Q: The target is a helix-turn-helix domain protein from Cyanophyceae: MTSKHQISRSNENIFADLGFSAEEAEVLRIRADLMLSLRHLIEVHHWSIGQAAQQFKTSESQIGDLINGEIEQFSIERLVSMLTNAGMKVRVEVLPTDT

The starting nanobody, numbered sequentially along its chain, is: QVQLQESGGGLVQPGGSLRLSCAASGYIEDFISLNWVRQAPGEGREWVSGITASGGRTYYADSVKGRFTIARDNVKNTLYLLMDSLKSDDTAVYYCARLRLDVRRPSLHAYWGQGTQVTVSS

Folding the sequences together gives this model.
Amino acid sequence: MTSKHQISRSNENIFADLGFSAEEAEVLRIRADLMLSLRHLIEVHHWSIGQAAQQFKTSESQIGDLINGEIEQFSIERLVSMLTNAGMKVRVEVLPTDT
Amino acid sequence: QVQLQESGGGLVQPGGSLRLSCAASGYIEDFISLNWVRQAPGEGREWVSGITASGGRTYYADSVKGRFTIARDNVKNTLYLLMDSLKSDDTAVYYCARLRLDVRRPSLHAYWGQGTQVTVSS
Repeated sequence: MTSKHQISRSNENIFADLGFSAEEAEVLRIRADLMLSLRHLIEVHHWSIGQAAQQFKTSESQIGDLINGEIEQFSIERLVSMLTNAGMKVRVEVLPTDT
Repeated sequence: QVQLQESGGGLVQPGGSLRLSCAASGYIEDFISLNWVRQAPGEGREWVSGITASGGRTYYADSVKGRFTIARDNVKNTLYLLMDSLKSDDTAVYYCARLRLDVRRPSLHAYWGQGTQVTVSS
């Protein structure tokens, strides 16, 4: 009985609960998860906006958007780049919908 | 915590207008966005519009773009949906929903109101 670390059920995607399509909700969920990881790094390291911009190799304006949860201002590609610049690795798992 | 109460729904004819309100009370911390979501009888939920925590950006579903306007009044802590050119397809219960970030256990949470009925009938 190996735990997958995902205890997913039909209510695990808040964007689906808000009424986005399945496709949109999944993309938004991934963006949100990556943005939460970036915010966590800022919190743990106590970075200023300027320090975070340097670590993620982005503008202070984008750090503001990140902090304010401006999810539509970020692509998944951009978020992965920011995490990688800060020394993180991103692993992707693809799971069937009936799991 | 935050409590949300919608009002302003009612019966209107096609082409008519309504203004929905969502009064929010309680402590506002680490929220990301305020949203309007609707649900027609027998249908799933449909996201309608959102405004960011900063108030600087607004977003609309294609089905309502150009007809609906989301706004908020930070002094009154109230979210509005101004609905113009209403169609029968807009008939639904309209909910406001607030997305909040919990930074200690990084996760998103949604807080919902009870809904207000909008009926567009010819």

A: Every structure and binding outcome here is a prediction from a modeled interface, not a measurement.

Q: Binder R57, in CDR2, forms salt bridges with target D65 and E70 and rests against Q73, while A110, in CDR3, meets target I14. Is binding preserved, improved, or reduced following R57A and A110G?

A: Greatly reduced, in the prediction, so the start remains the incumbent. The mutant cannot be placed reliably. Losing polar contacts and loosening CDR3 with glycine may both contribute.

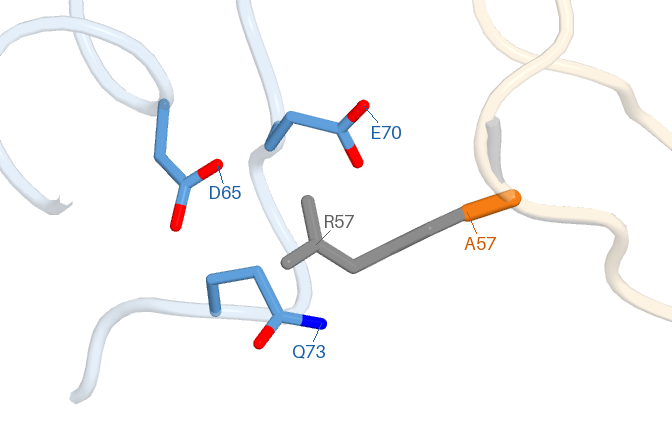
R57A overlaid on the earlier pose, with the old side chain gray, the new one orange, and target D65, E70 and Q73 blue. The close-ups each come from a single predicted structure, whose polar contacts are dashed; some don't hold up in repeat predictions, and the text doesn't count them.

Q: Nearby, binder Y59 lies against target E72. If R57G and Y59W were made, would you call the result stronger or weaker?

A: Weaker, as modeled. W59 still meets E72, but G57 only grazes target E70, and framework W47 loses its backbone hydrogen bond to target L18. Removing a polar partner for E70 is a plausible cost.

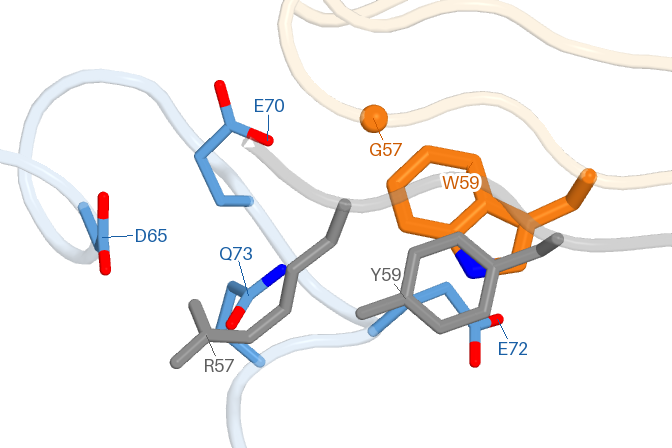
R57G and Y59W beside target D65, E70, E72 and Q73.

Q: In CDR3, P106 rests on target L36 and H109 brushes target I14. Does the P106R, H109V mutant weaken or strengthen the association?

A: It is predicted to strengthen it, and becomes the incumbent. R106 lies against target H40, while V109 only brushes I14. Reaching H40 with a longer side chain may explain the gain, though neither change is isolated.

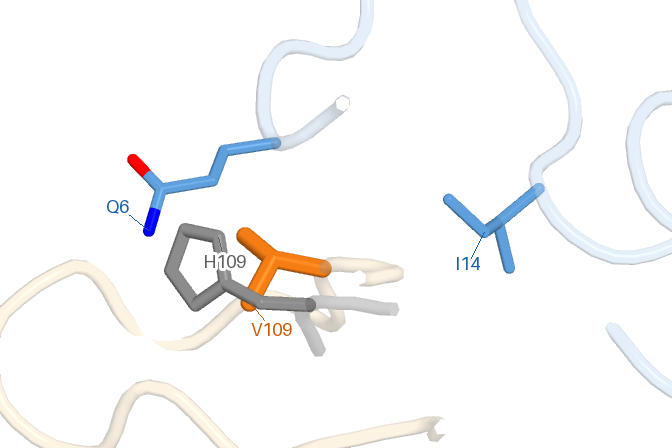
H109V near target Q6 and I14.

Q: Also in CDR3, L101 contacts target L36 and R39, and S107 skims L36. What's the outcome of L101M with S107R?

A: A predicted improvement, and both carry forward. M101 spreads over target A32, M35 and L36, suggesting that flexible methionine suits this nonpolar helix face. R107 stays peripheral. Binder D30 gains a salt bridge to target R39, and binder I32 and V103 gain contact with target N68 and H40, respectively.

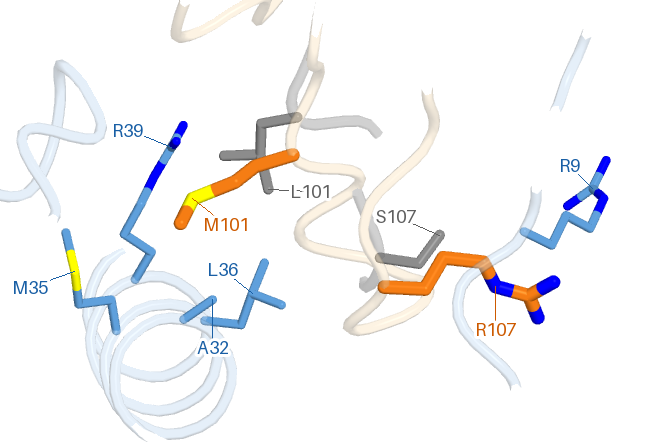
L101M and S107R with target A32, M35, L36 and R39.

Q: Binder D30 now has that bridge, and V109 sits against target I7. How does binding shift, if at all, with D30E and V109M?

A: It doesn't shift appreciably in the model, so the incumbent stays. E30 has no lasting contact, and M109 skims target Q6, I7, S8 and I14. The bridge appears dispensable.

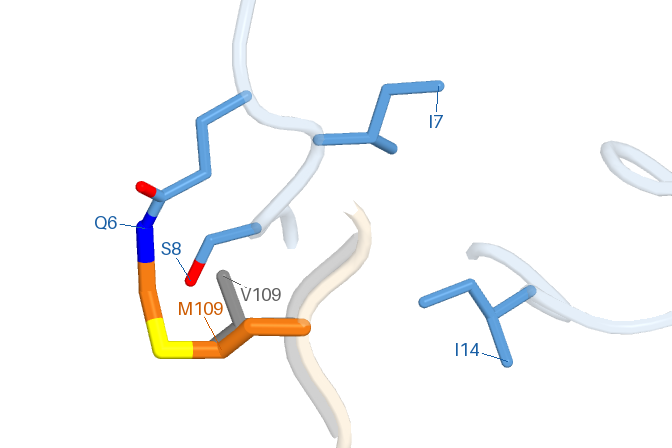
V109M near target Q6, I7, S8 and I14.

Q: What happens if we go with R107T and V109H, where the old residues graze target L36 and rest on I7, respectively?

A: Predicted binding is roughly unchanged, and neither is kept. T107 grazes L36 and H109 grazes target I14. This suggests the earlier gains owe more to binder positions 101 and 106.

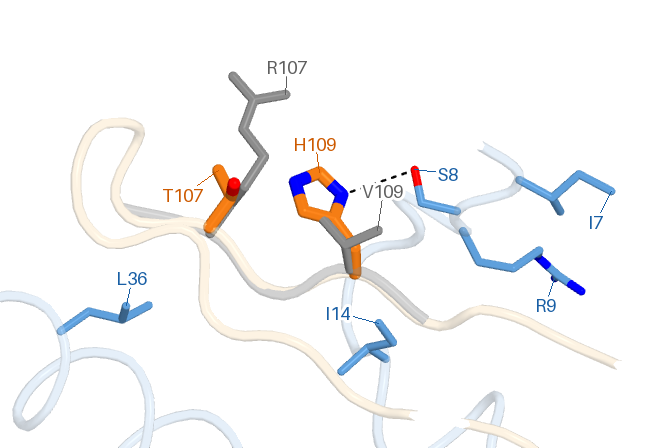
R107T and V109H with target I7, I14 and L36.

Q: Binder R57 bridges to target D65 and E70, while R104, in CDR3, hardly reaches target E43. Is binding preserved, improved, or reduced following R57N and R104S?

A: Preserved, by prediction, and the incumbent stands. N57 hydrogen-bonds to E70, S104 has no steady partner, and binder V103 picks up E43. A neutral hydrogen-bond donor apparently suffices at 57.

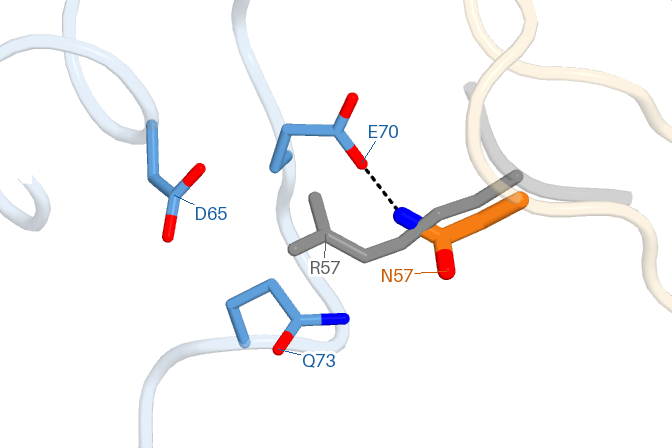
R57N beside target D65, E70 and Q73.

Q: Binder V103 sits against target R39 and H40, with R104 just reaching target E43. Would V103T and R104K give a stronger or weaker binder?

A: Neither; computed binding is comparable, so nothing carries forward. T103 keeps those contacts, adds E43 and hydrogen-bonds to R39, while K104 stays marginal. Binder D30 loses its bridge to R39, so the new hydroxyl may merely trade one polar interaction for another.

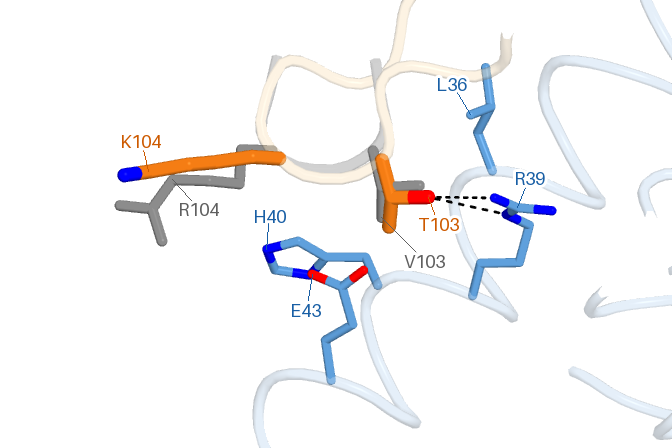
V103T and R104K with target R39, H40 and E43.

Q: Binder M101 covers target A32, M35 and L36, and V103 meets target R39 and H40. Does the M101L, V103I mutant weaken or strengthen the association?

A: It weakens the modeled association and is dropped. L101 returns to L36 and R39, I103 only skims R39 and target E43, and binder R106 loses a hydrogen bond to H40. Branched leucine may seat the loop less well than methionine.

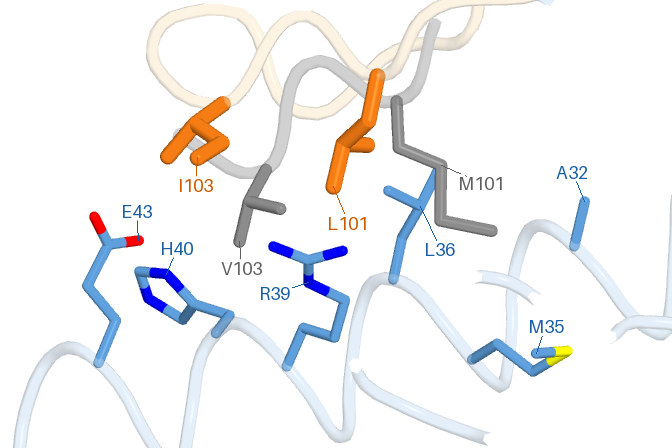
M101L and V103I with target A32, M35, L36, R39 and H40.

Q: Binder I32, in CDR1, contacts target N68 and G69, and R106 hydrogen-bonds to target H40. What's the outcome of I32L with R106K?

A: A predicted reduction, leaving the incumbent in place. L32 keeps only G69, and K106 touches H40 without the hydrogen bond. Binder Y59 loses a hydrogen bond to target Q73, although binder L108 gains target L36. Small losses from these conservative changes may add up.

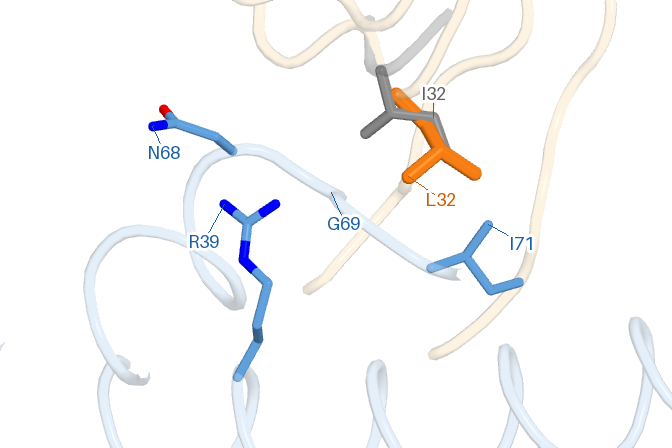
I32L beside target N68 and G69.

Q: How does binding shift when R57N, at the bridges to target D65 and E70, is paired with V103I, against target R39 and H40?

A: No real shift is predicted, and the incumbent holds. N57 hydrogen-bonds to E70, and I103 lies against R39, H40 and E43. Isoleucine is tolerated here, which points toward M101L as the likelier liability in their earlier pairing.

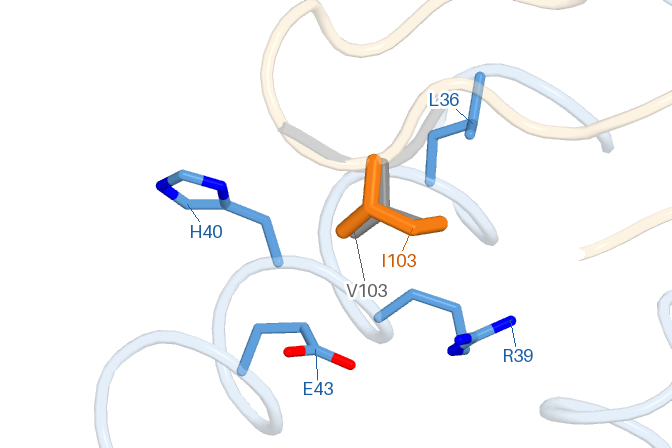
V103I with target R39, H40 and E43.

Q: Binder R106 bonds to target H40, and Y111, in CDR3, brushes target Q6. What happens if we go with R106H and Y111Q?

A: Nothing much in the prediction, so neither is adopted. H106 moves onto target D33, L36 and S37, perhaps compensating for leaving H40. Q111 makes no stable contact.

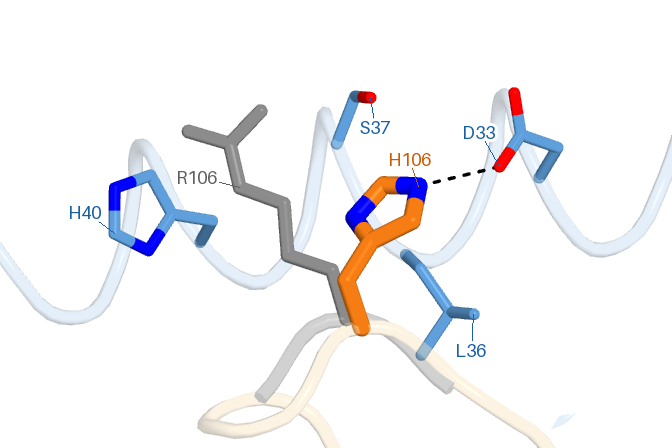
R106H with target D33, L36, S37 and H40.

Q: In CDR2, T52 rests on and hydrogen-bonds to target E70, a salt-bridge partner of binder R57. Is binding preserved, improved, or reduced following T52S and R57N?

A: Preserved, as computed, with the incumbent unchanged. S52 and N57 both hydrogen-bond to E70. Supplying donors to that carboxylate seems to matter more than threonine's methyl group or arginine's charge.

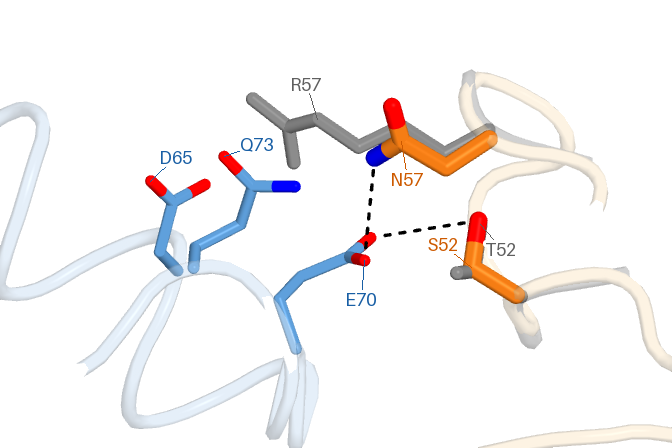
T52S and R57N beside target D65, E70 and Q73.

Q: Binder G55, in CDR2, has no steady contact, while R106 engages target H40. Would G55R and R106L make a stronger or weaker binder?

A: Stronger, by prediction, and this becomes the incumbent. R55 forms a salt bridge with target D65 and lies against E70, with a backbone hydrogen bond to it. L106 covers target L36 and H40. Binder S54 switches its hydrogen bond from E70 to target N68, which binder I32 releases. Both charge pairing and nonpolar packing may help, but their shares cannot be separated.

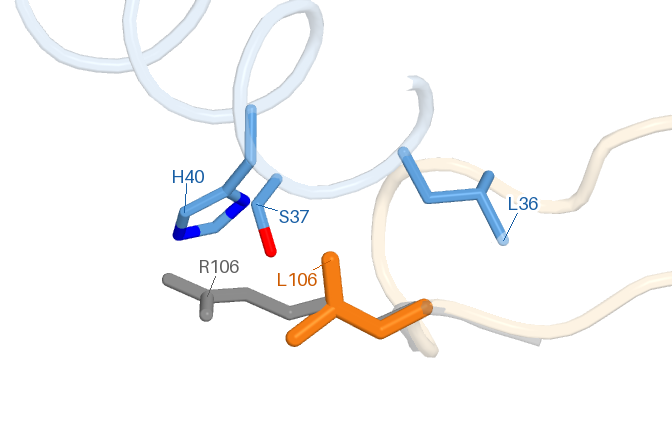
R106L with target L36, S37 and H40.

Q: Binder I32 now touches target G69, and R55 bridges to target D65. Does the I32Y, R55H mutant weaken or strengthen the association?

A: It weakens it in the model and is set aside. Y32 still meets G69. H55 keeps the contacts with target E70 but offers D65 a hydrogen bond in place of the bridge, and binder L99 loses target F15. Mostly neutral histidine may suit this acidic patch less well, or tyrosine's bulk may disturb the fit.

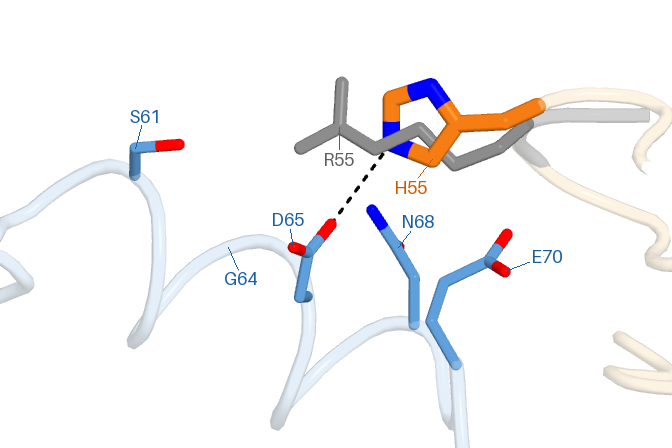
R55H beside target D65, N68 and E70.

Q: Binder Y59 rests on target E72 and bonds to Q73, while V103 meets target R39 and H40. What's the outcome of Y59N with V103F?

A: A computed reduction, so the incumbent stays. N59 hydrogen-bonds to E72, and F103 lies on target L36 and R39. The binder shifts: its S54 gains target E70, but its R57 loses Q73 and the bridges to D65 and E70. Extra bulk at 103 or the missing ring at 59 could drive the movement.

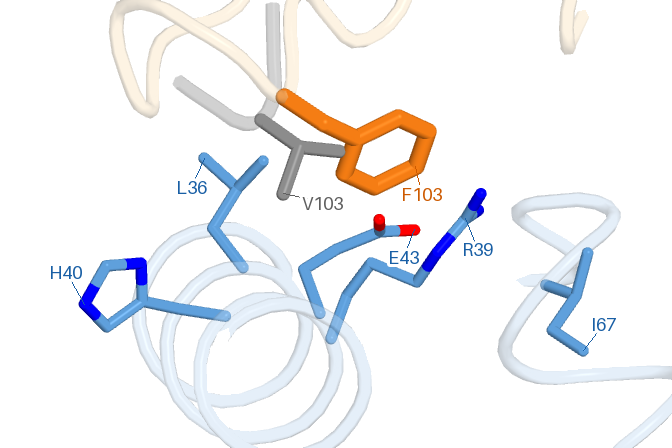
V103F with target L36, R39 and H40.

Q: Which design is best overall?

A: The incumbent, carrying G55R, L101M, P106L, S107R and H109V, is predicted to bind far better than the start: QVQLQESGGGLVQPGGSLRLSCAASGYIEDFISLNWVRQAPGEGREWVSGITASRGRTYYADSVKGRFTIARDNVKNTLYLLMDSLKSDDTAVYYCARLRMDVRRLRLVAYWGQGTQVTVSS

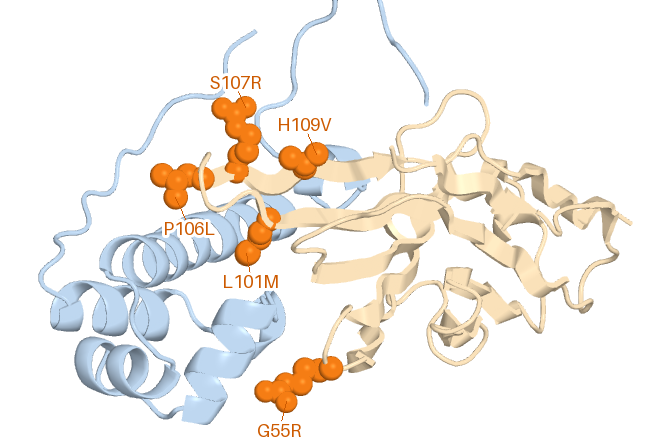
The final complex, with the target pale blue, the binder pale orange, and side chains that differ from the start as orange spheres.

Q: What does this target want from a binder?

A: The predictions favor polar CDR2 side chains around target D65, N68 and E70: arginine at 55, small hydroxyl residues at 52 and 54, and arginine or asparagine at 57. Binder Y59 covers the neighboring target E72 and Q73.

Along the target helix from M35 to H40, they favor nonpolar CDR3 residues: methionine at 101, leucine at 106, and a modest side chain such as valine at 103. Binder V37, W47, L99, L108, A110 and W112 cover the hydrophobic patch of target I14, F15, L18 and F20, though alternatives there are mostly untested. Binder positions 30, 104, 107, 109 and 111 look permissive.

They disfavor mutants that cut position 57 to alanine or glycine, put glycine at 110, or replace I32, R55, Y59 or M101, as well as the one with phenylalanine at 103. Because every change comes paired with another, each single-position preference remains an inference.